Side-chain substitutions in a minibinder against Anaplasma marginale ribosomal RNA large subunit methyltransferase E

A surface that mixes carboxylates, amides and histidines with scattered nonpolar groups poses a problem of compensation: a binder must replace the hydrogen bonds to water that it displaces while also fitting the shape beneath. The site considered here, spread mainly over helices and loops of ribosomal RNA large subunit methyltransferase E from Anaplasma marginale, is such a surface.

Target sequence: MLAKKHGYRSRSAYKLIDIDCKFKLLQRGRYVLDLGSCPGGWAQVAAERVAEGGKAHVVAVDMAPMERIPNVDFVQCDVEHSPELLRAALQDRKFDVVLSDMAPKSCGHRQVDHANIINLCEMALDLAVEFLRSGGSFVTKILQGEYEQEFRRSLQYYFASVTYFKPKSSRSESSEIYLVGTKFKNPEHPYGNSEDAPSEC

Starting minibinder, 92 residues: MREIERPGLRISVGDRSITVEANITSPRVLFRLARSLVREYFPDIEVAGPPDLSRTPDGRLRMRLPARRAGSAESLVVEVVLPRRLVRFLRR

This is the structural model for those sequences.
């Protein structure tokens, strides 16, 4: 694979490139939160595409350490067990895009392994709902399996559009697939059903 | 080869139990997994209603599932206990 030739830290970088080719999420000036970022392949792609003004527009989060990436702020945090530490680090910041390529270690039981990845997806969605701007986008890795339909319905509650996407760079035998939610609607500001926002903004 | 004891999600009905290696903090996912595991490991038991969520005295998440033995009116409870205290997704 060509990730190392182009200086990307992981082959997964090309999966985000494929996703962005389809959905056009990573535009100059956008703010990106990258969950489960180590070793940083997705953060590298995002930083290249959203760069503006020499400021970091990407925050990368992982429990594992990783080498610095130019124009990427790194937060070392176990978001699964200590999400309050991430909240403390991010405070009032909001993002245009939240990305998650997290996957748990397999334990050998198919249903348990699928439940574990869905649990990570639910956690990533909770963080996305908290930190996304209205109109923002969320991308998460998921595996095809028994629990994915209910999770998809959860995304449909928060996003105007929810699309499955299999990157070209993914191995064909892999059950890996991504869910992409666009046009985030925060339920605490419920004009998503209101048809008419009072302001003409 | 020594058997390594692993932390896990415990599911029990009466004096029967199983433990699986899971780290589930979402109540929705936990309920669906628990129903699947009951069907797989306790096929004589049918989950009969919505879960009741609580905490053990030492702070672990506990889910109690109303159930019955297949072909019987006898009420049973399936108990699902996580391996340790969970703080993720706590109500505020």
């Amino acid at each position: 694979m060509l990730a190392k030739k182009h200086g990307y830290r992981s082959r997964s970088a090309y999966k985000l490139i494929d996703i962005d080719c389809k959905f056009k999420l990573l535009q100059r000036g956008r703010y990106v939160l990258d969950l489960g970022s180590c070793p940083g392949g997705w953060a590298q792609v995002a930083a290249e595409r959203v760069a503006e003004g020499g400021k970091a527009h990407v925050v990368a989060v992982d429990m594992a350490p990783m080498e610095r990436i130019p124009n990427v702020d790194f937060v070392q945090c176990d978001v699964e067990h200590s999400p309050e530490l991430l909240r403390a680090a991010l405070q009032d910041r909001k993002f245009d895009v939240v990305l998650s390529d997290m996957a748990p270690k397999s334990c050998g039981h198919r249903q348990v392994d699928h439940a574990n990845i869905i649990n990570l997806c639910e956690m990533a969605l909770d963080l996305a709902v908290e930190f996304l701007r209205s109109g923002g986008s969320f991308v998460t890795k998921i595996l095809q399996g028994e629990y994915e339909q209910e999770f998809r319905r959860s995304l449909q509650y928060y996003f105007a559009s929810v699309t499955y996407f299999k990157p070209k760079s993914s191995r064909s035998e892999s059950s890996e697939i991504y869910l992409v939610g666009t046009k985030f609607k925060n339920p605490e500001h419920p004009y998503g059903n209101s048809e008419d926002a009072p302001s003409e903004c | 080869m020594r058997e390594i004891e692993r932390p896990g999600l415990r599911i029990s009905v009466g004096d029967r139990s199983i433990t699986v290696e899971a780290n589930i903090t979402s109540p929705r996912v936990l309920f669906r997994l628990a129903r699947s595991l009951v069907r797989e490991y306790f096929p004589d038991i049918e989950v009969a209603g919505p879960p009741d969520l609580s905490r053990t005295p030492d702070g672990r998440l506990r889910m109690r599932l109303p159930a019955r033995r297949a072909g019987s009116a006898e009420s049973l409870v399936v108990e699902v206990v996580l391996p340790r205290r969970l703080v993720r997704f706590l109500r505020r």

All structures and effects on binding described here are computed, not measured. Each round alters the incumbent, the best design so far, and is judged against it. Substitutions always refer to the binder.

Round 1. L33Y replaces a leucine in the binder's first helix with a larger, aromatic residue. The starting design has no reliable placement on the target, so L33 has no assignable partners. The substitution is computed to be unfavorable and is dropped. The variant's placement is also uncertain, which leaves the loss without a structural explanation.

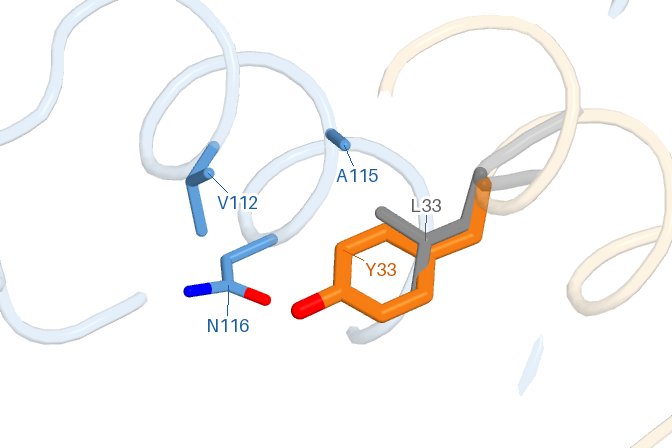
L33Y near target V112, A115 and N116, with the old binder laid onto the new pose, the old side chain in gray, the new one in orange and target residues in blue. These views use one predicted model apiece and draw its polar contacts as dashes; only those that persist from model to model count as bonds in the text.

Round 2. A22T and I24S put hydroxyl groups at two loop positions whose contacts are likewise undefined. The pair gives a predicted loss, and the starting design remains the incumbent. No dependable binding arrangement emerges, and the effects of the two substitutions cannot be separated.

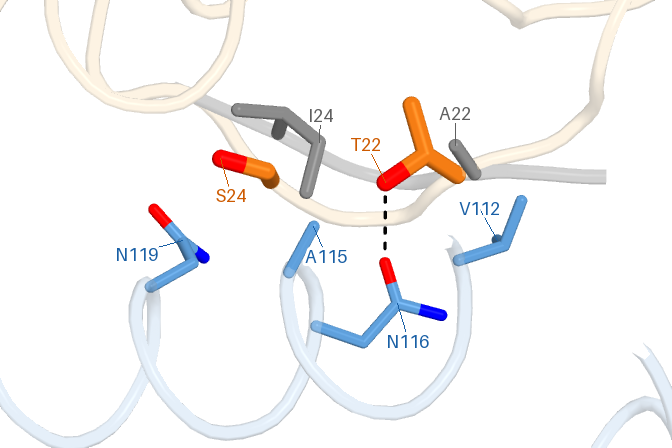
A22T and I24S with target V112, A115, N116 and N119.

Round 3. R28Y exchanges a positive side chain in the first helix, with no established partner, for a neutral aromatic one. The computed effect is negligible, and R28 stays. Because the binder still cannot be placed with confidence, the result says little about what this position prefers in a formed interface.

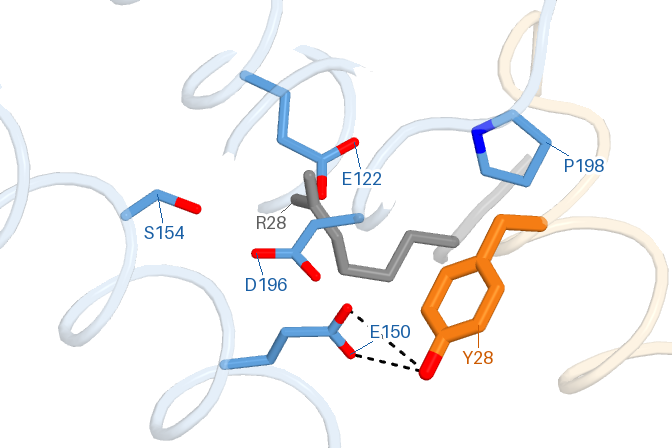
R28Y with target E122, E150, S154, D196 and P198.

Round 4. L33I and Y41T introduce beta-branched residues at two positions in the first helix, neither with known contacts. Together they are expected to hurt, and both are discarded. The complex remains ill defined. Branching near the backbone generally suits helices poorly, which may contribute, but neither substitution is tested alone.

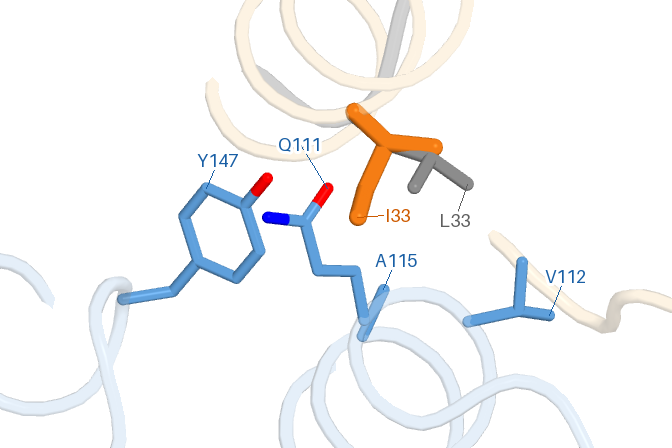
L33I with target Q111, V112, A115 and Y147.

Round 5. R32N replaces another arginine of the first helix, also without assignable contacts, with a short neutral amide. The result is a slight predicted gain, and the variant becomes the incumbent. The binder now has a credible placement, in which N32 rests against target Y147 and hydrogen-bonds to target E150. These contacts may help to settle the helix, although there is no trustworthy earlier structure for comparison.

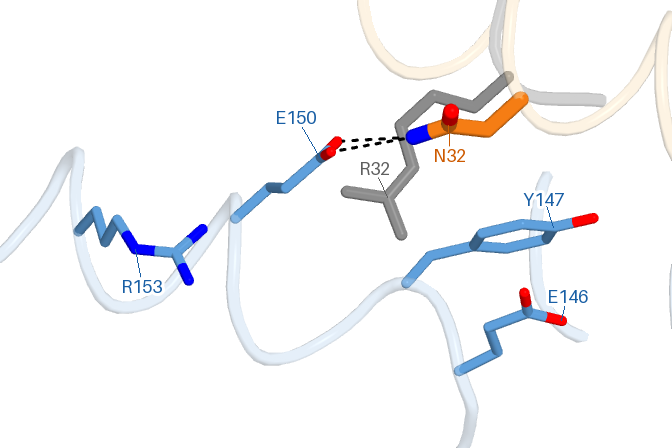
R32N with target E146, Y147, E150 and R153.

Round 6. E21I makes a position in the second strand nonpolar. In the incumbent, the backbone of E21 hydrogen-bonds to target N116. The substitution is computed to be unfavorable and is not kept. The variant loses its defined placement. Isoleucine has the same backbone groups, so the cause is probably indirect, perhaps a branched side chain that fits the local space less well.

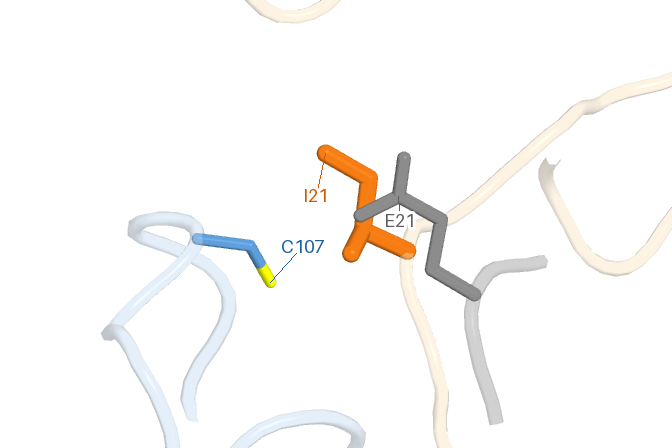
E21I beside target C107.

Round 7. I24S shortens a loop residue that lies against target A115, N116 and N119, while N32R restores arginine where asparagine meets target Y147 and E150. A predicted loss follows, and the incumbent stands. Neither new residue can be located reliably on the target. Loss of the isoleucine's nonpolar surface is a plausible cause, but the round also undoes the earlier slight gain, so the blame cannot be assigned.

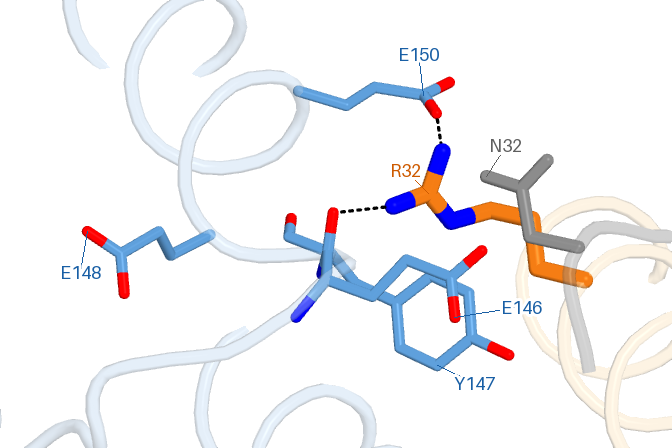
N32R with target E146, Y147, E148 and E150.

Round 8. T25Q lengthens a loop residue that hydrogen-bonds to target N119 through both backbone and side chain. Predicted binding is essentially unchanged, and T25 is retained. Q25 keeps only the backbone bond. The binder shifts, bringing its V29 against target Y147 and its L37 against target H109, while its N23 loses hydrogen bonds to target E80 and H81. Such gains and losses may roughly cancel.

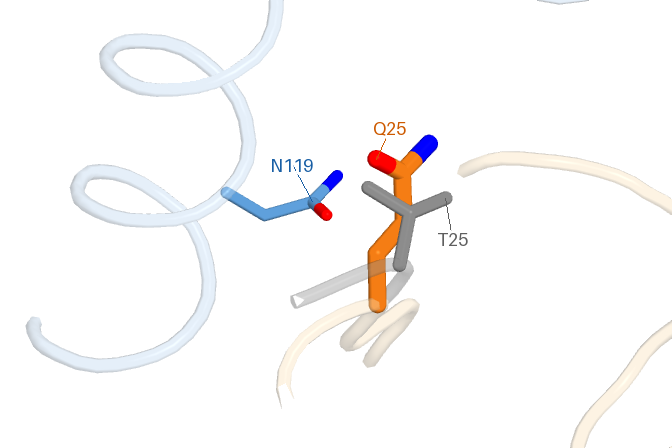
T25Q beside target N119.

Round 9. N23E places a negative charge in the same loop. The asparagine hydrogen-bonds to target E80 and H81, and its backbone to target N116 and N119. The substitution is computed to be strongly favorable and joins R32N in the incumbent. E23 preserves the backbone bonds and the bond to H81, and now also lies against that histidine. Elsewhere, binder M1 engages target S10 and D101, and binder E5 forms a salt bridge with target K105, although binder N32 loses its bond to target E150. A closer fit to H81 and a better seated N-terminus apparently outweigh the nearness of E23 to the like-charged target E80.

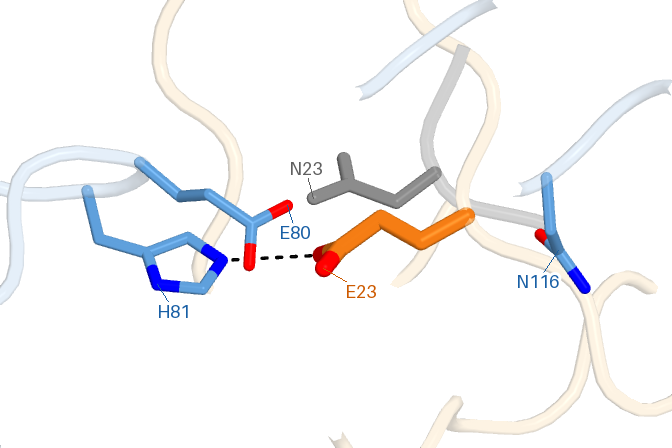
N23E with target E80, H81 and N116.

Round 10. V29W puts the largest aromatic side chain where a valine in the first helix touches target A115. The predicted loss is large, and valine stays. The variant has no well-defined position on the target. Contact between valine and alanine suggests a close approach of the two helices, probably with too little room for an indole ring.

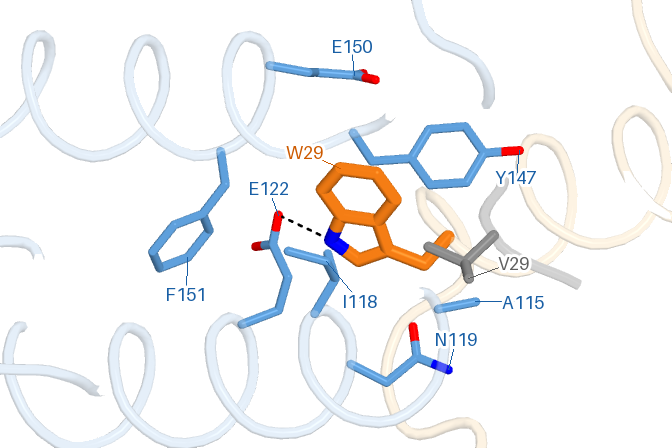
V29W with target A115, I118, N119, Y147 and F151.

Round 11. R28E reverses the charge of a helix residue that now forms salt bridges with target E122 and E150 and lies along the latter. This is expected to hurt severely and is rejected. No reliable complex is obtained. The likely reason is repulsion, since a carboxylate at this position would face the target's glutamates, a penalty that the neutral tyrosine of round 3 would not incur.

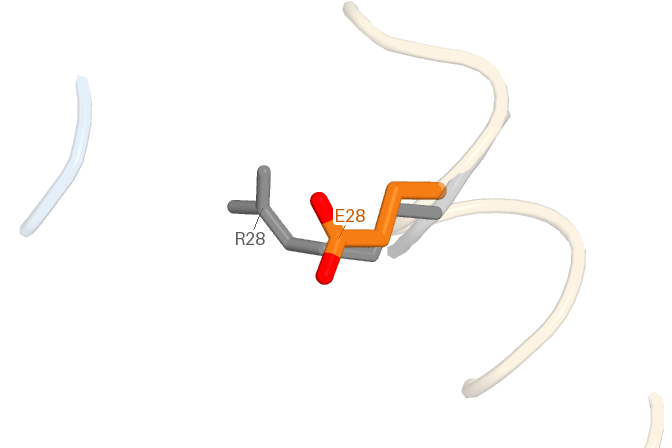
R28E with the old binder laid onto the new pose and no target residue near enough to be drawn.

Round 12. S26N alters a loop serine whose backbone hydrogen-bonds to target N119, and N32R replaces the asparagine resting on target Y147. The combination is a predicted gain, and both substitutions are carried forward. N26 contacts target E122 and hydrogen-bonds to it, while R32 keeps the Y147 contact and adds a salt bridge to target E150. Binder L37 and E40 settle against target H109, and binder R28 gives up its salt bridge to E122. An amide donor and a cation both plausibly suit this acidic patch, but neither can be credited alone. Set beside round 5, the result suggests that the preference at position 32 may depend on its surroundings.

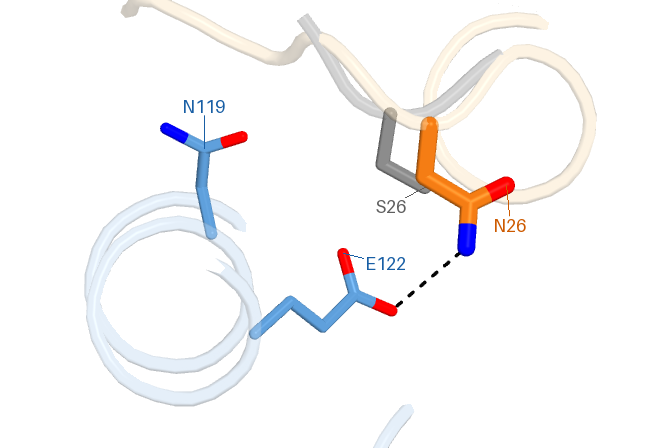
S26N with target N119 and E122.

Round 13. I24S, now made alone, trims the isoleucine that sits against target A115 and N116. It is computed to be strongly unfavorable, and I24 stays. The binder no longer adopts a dependable position. Serine presumably cannot cover the surface of the target helix as isoleucine does, which is also consistent with the predicted losses in rounds 2 and 7.

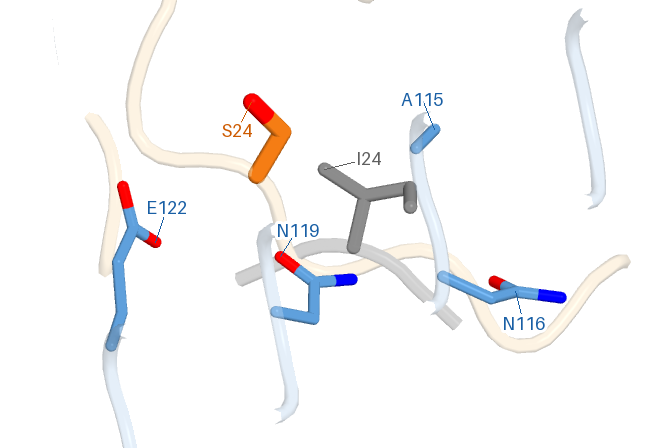
I24S with target A115, N116, N119 and E122.

Round 14. I4E introduces a carboxylate into the N-terminal loop. The isoleucine nestles against target M102 and L120, and its backbone pairs with that of target A103 and K105. The outcome is a large predicted loss, leaving the incumbent in place. E4 only grazes K105, and the binder moves: its R2 gains a salt bridge to target E80, but its E3 and E5 lose their interactions with K105. The cost of burying a charge among nonpolar side chains probably dislodges the segment.

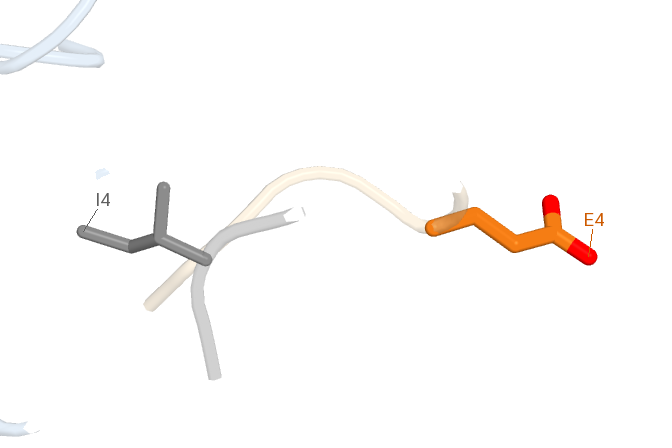
I4E with the old binder laid onto the new pose and no target residue within drawing distance.

Round 15. T25N changes the threonine that hydrogen-bonds to target N119, and R32H changes the arginine that lies on target Y147 and pairs with target E150. The two are computed to be about neutral together and are not adopted. N25 reproduces the bonds to N119, and H32 keeps the Y147 contact without the salt bridge. Binder N26 releases target E122, while the N-terminal residues gain contacts with target S12, M63 and A103. The bonds to E122 and E150 thus appear dispensable, at least when other contacts are gained.

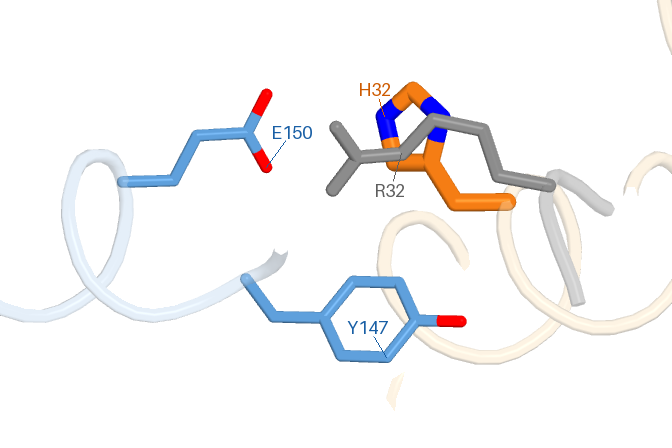
R32H with target Y147 and E150.

Round 16. M1R puts a cationic side chain on the first residue, where methionine touches target D101 and bonds through its backbone to target S10. No appreciable change is predicted, so M1 remains. R1 forms salt bridges with target D34 and D101, hydrogen-bonds to the backbone of target G36 and touches target S37. Meanwhile, binder R32 switches from target E150 to E146. The new ion pairs may do no more than repay the cost of stripping water from the charges.

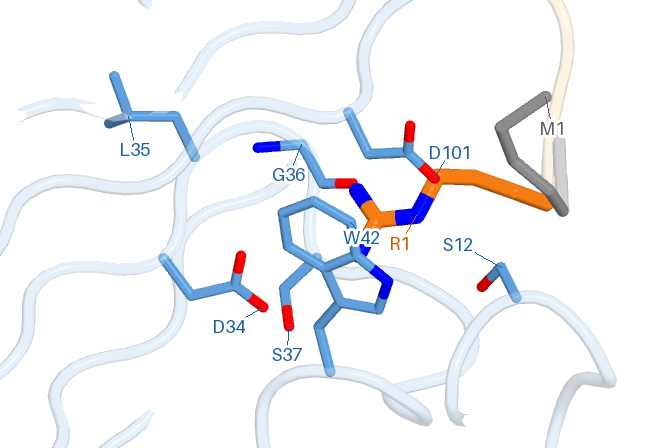
M1R with target D34, G36, S37 and D101.

Round 17. M1Y and R92K alter both ends of the binder, where M1 meets target S10 and D101 and R92 forms a salt bridge with target D126. The pair is expected to hurt greatly and is discarded. Y1 finds no stable partner, and K92 lies instead by target H189, S194 and E195. The binder shifts, and its I4 loses contact with target M102 and backbone pairing with target A103. A rigid ring at position 1 may unseat the N-terminal segment, but a contribution from R92K cannot be excluded.

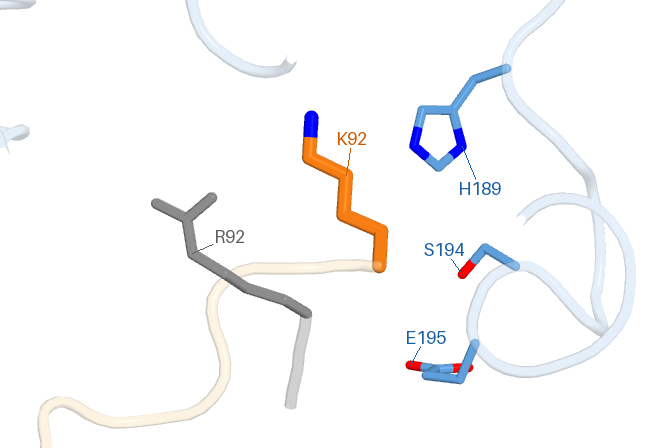
R92K with target H189, S194 and E195, the old binder laid onto the new pose.

The best design overall is the incumbent established in round 12. It differs from the start by N23E and S26N, position 32 having returned to arginine. It is predicted to bind far better than the starting design, and its modelled interface is well defined.

Final sequence: MREIERPGLRISVGDRSITVEAEITNPRVLFRLARSLVREYFPDIEVAGPPDLSRTPDGRLRMRLPARRAGSAESLVVEVVLPRRLVRFLRR

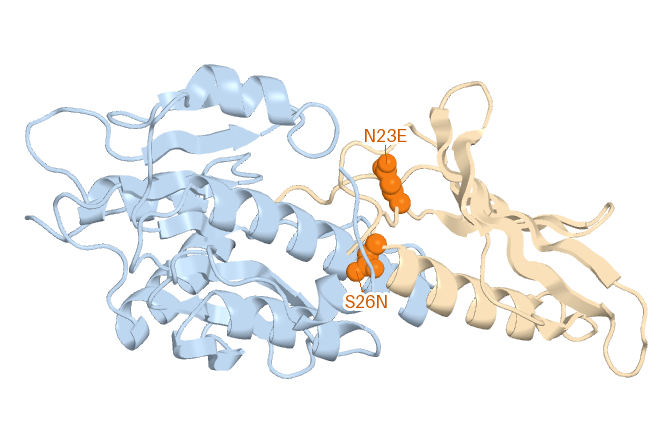
The whole final complex, with the target in pale blue, the binder in pale orange and the side chains changed by N23E and S26N as orange spheres.

The predictions favor a binder that holds this target through three regions. In the N-terminal loop, position 4 calls for a nonpolar side chain against target M102 and L120, with its backbone paired to target A103 and K105. Binder R2, E5 and R6 flank it with charges complementary to target D62, K105 and E80, although these are not varied. In the loop from 23 to 26, the favored pattern is glutamate at 23 against target H81, isoleucine at 24 over target A115 and N116, and neutral polar residues at 25 and 26 toward target N119 and E122, supported by backbone hydrogen bonds to N116 and N119. In the first helix, a compact residue at 29 suits the approach to target A115, and position 32 can meet target Y147 with arginine, asparagine or histidine. Leucine at 33 and, in the second strand, glutamate at 21 are best retained on the available evidence.

The predictions disfavor an acid at 4 or 28, a small polar residue at 24, a bulky ring at 29, and tyrosine at 1 combined with lysine at 92. They also caution against judging by charge alone: added salt bridges at position 1 bring no computed benefit, whereas glutamate at 23 gives a large predicted gain despite a like charge nearby.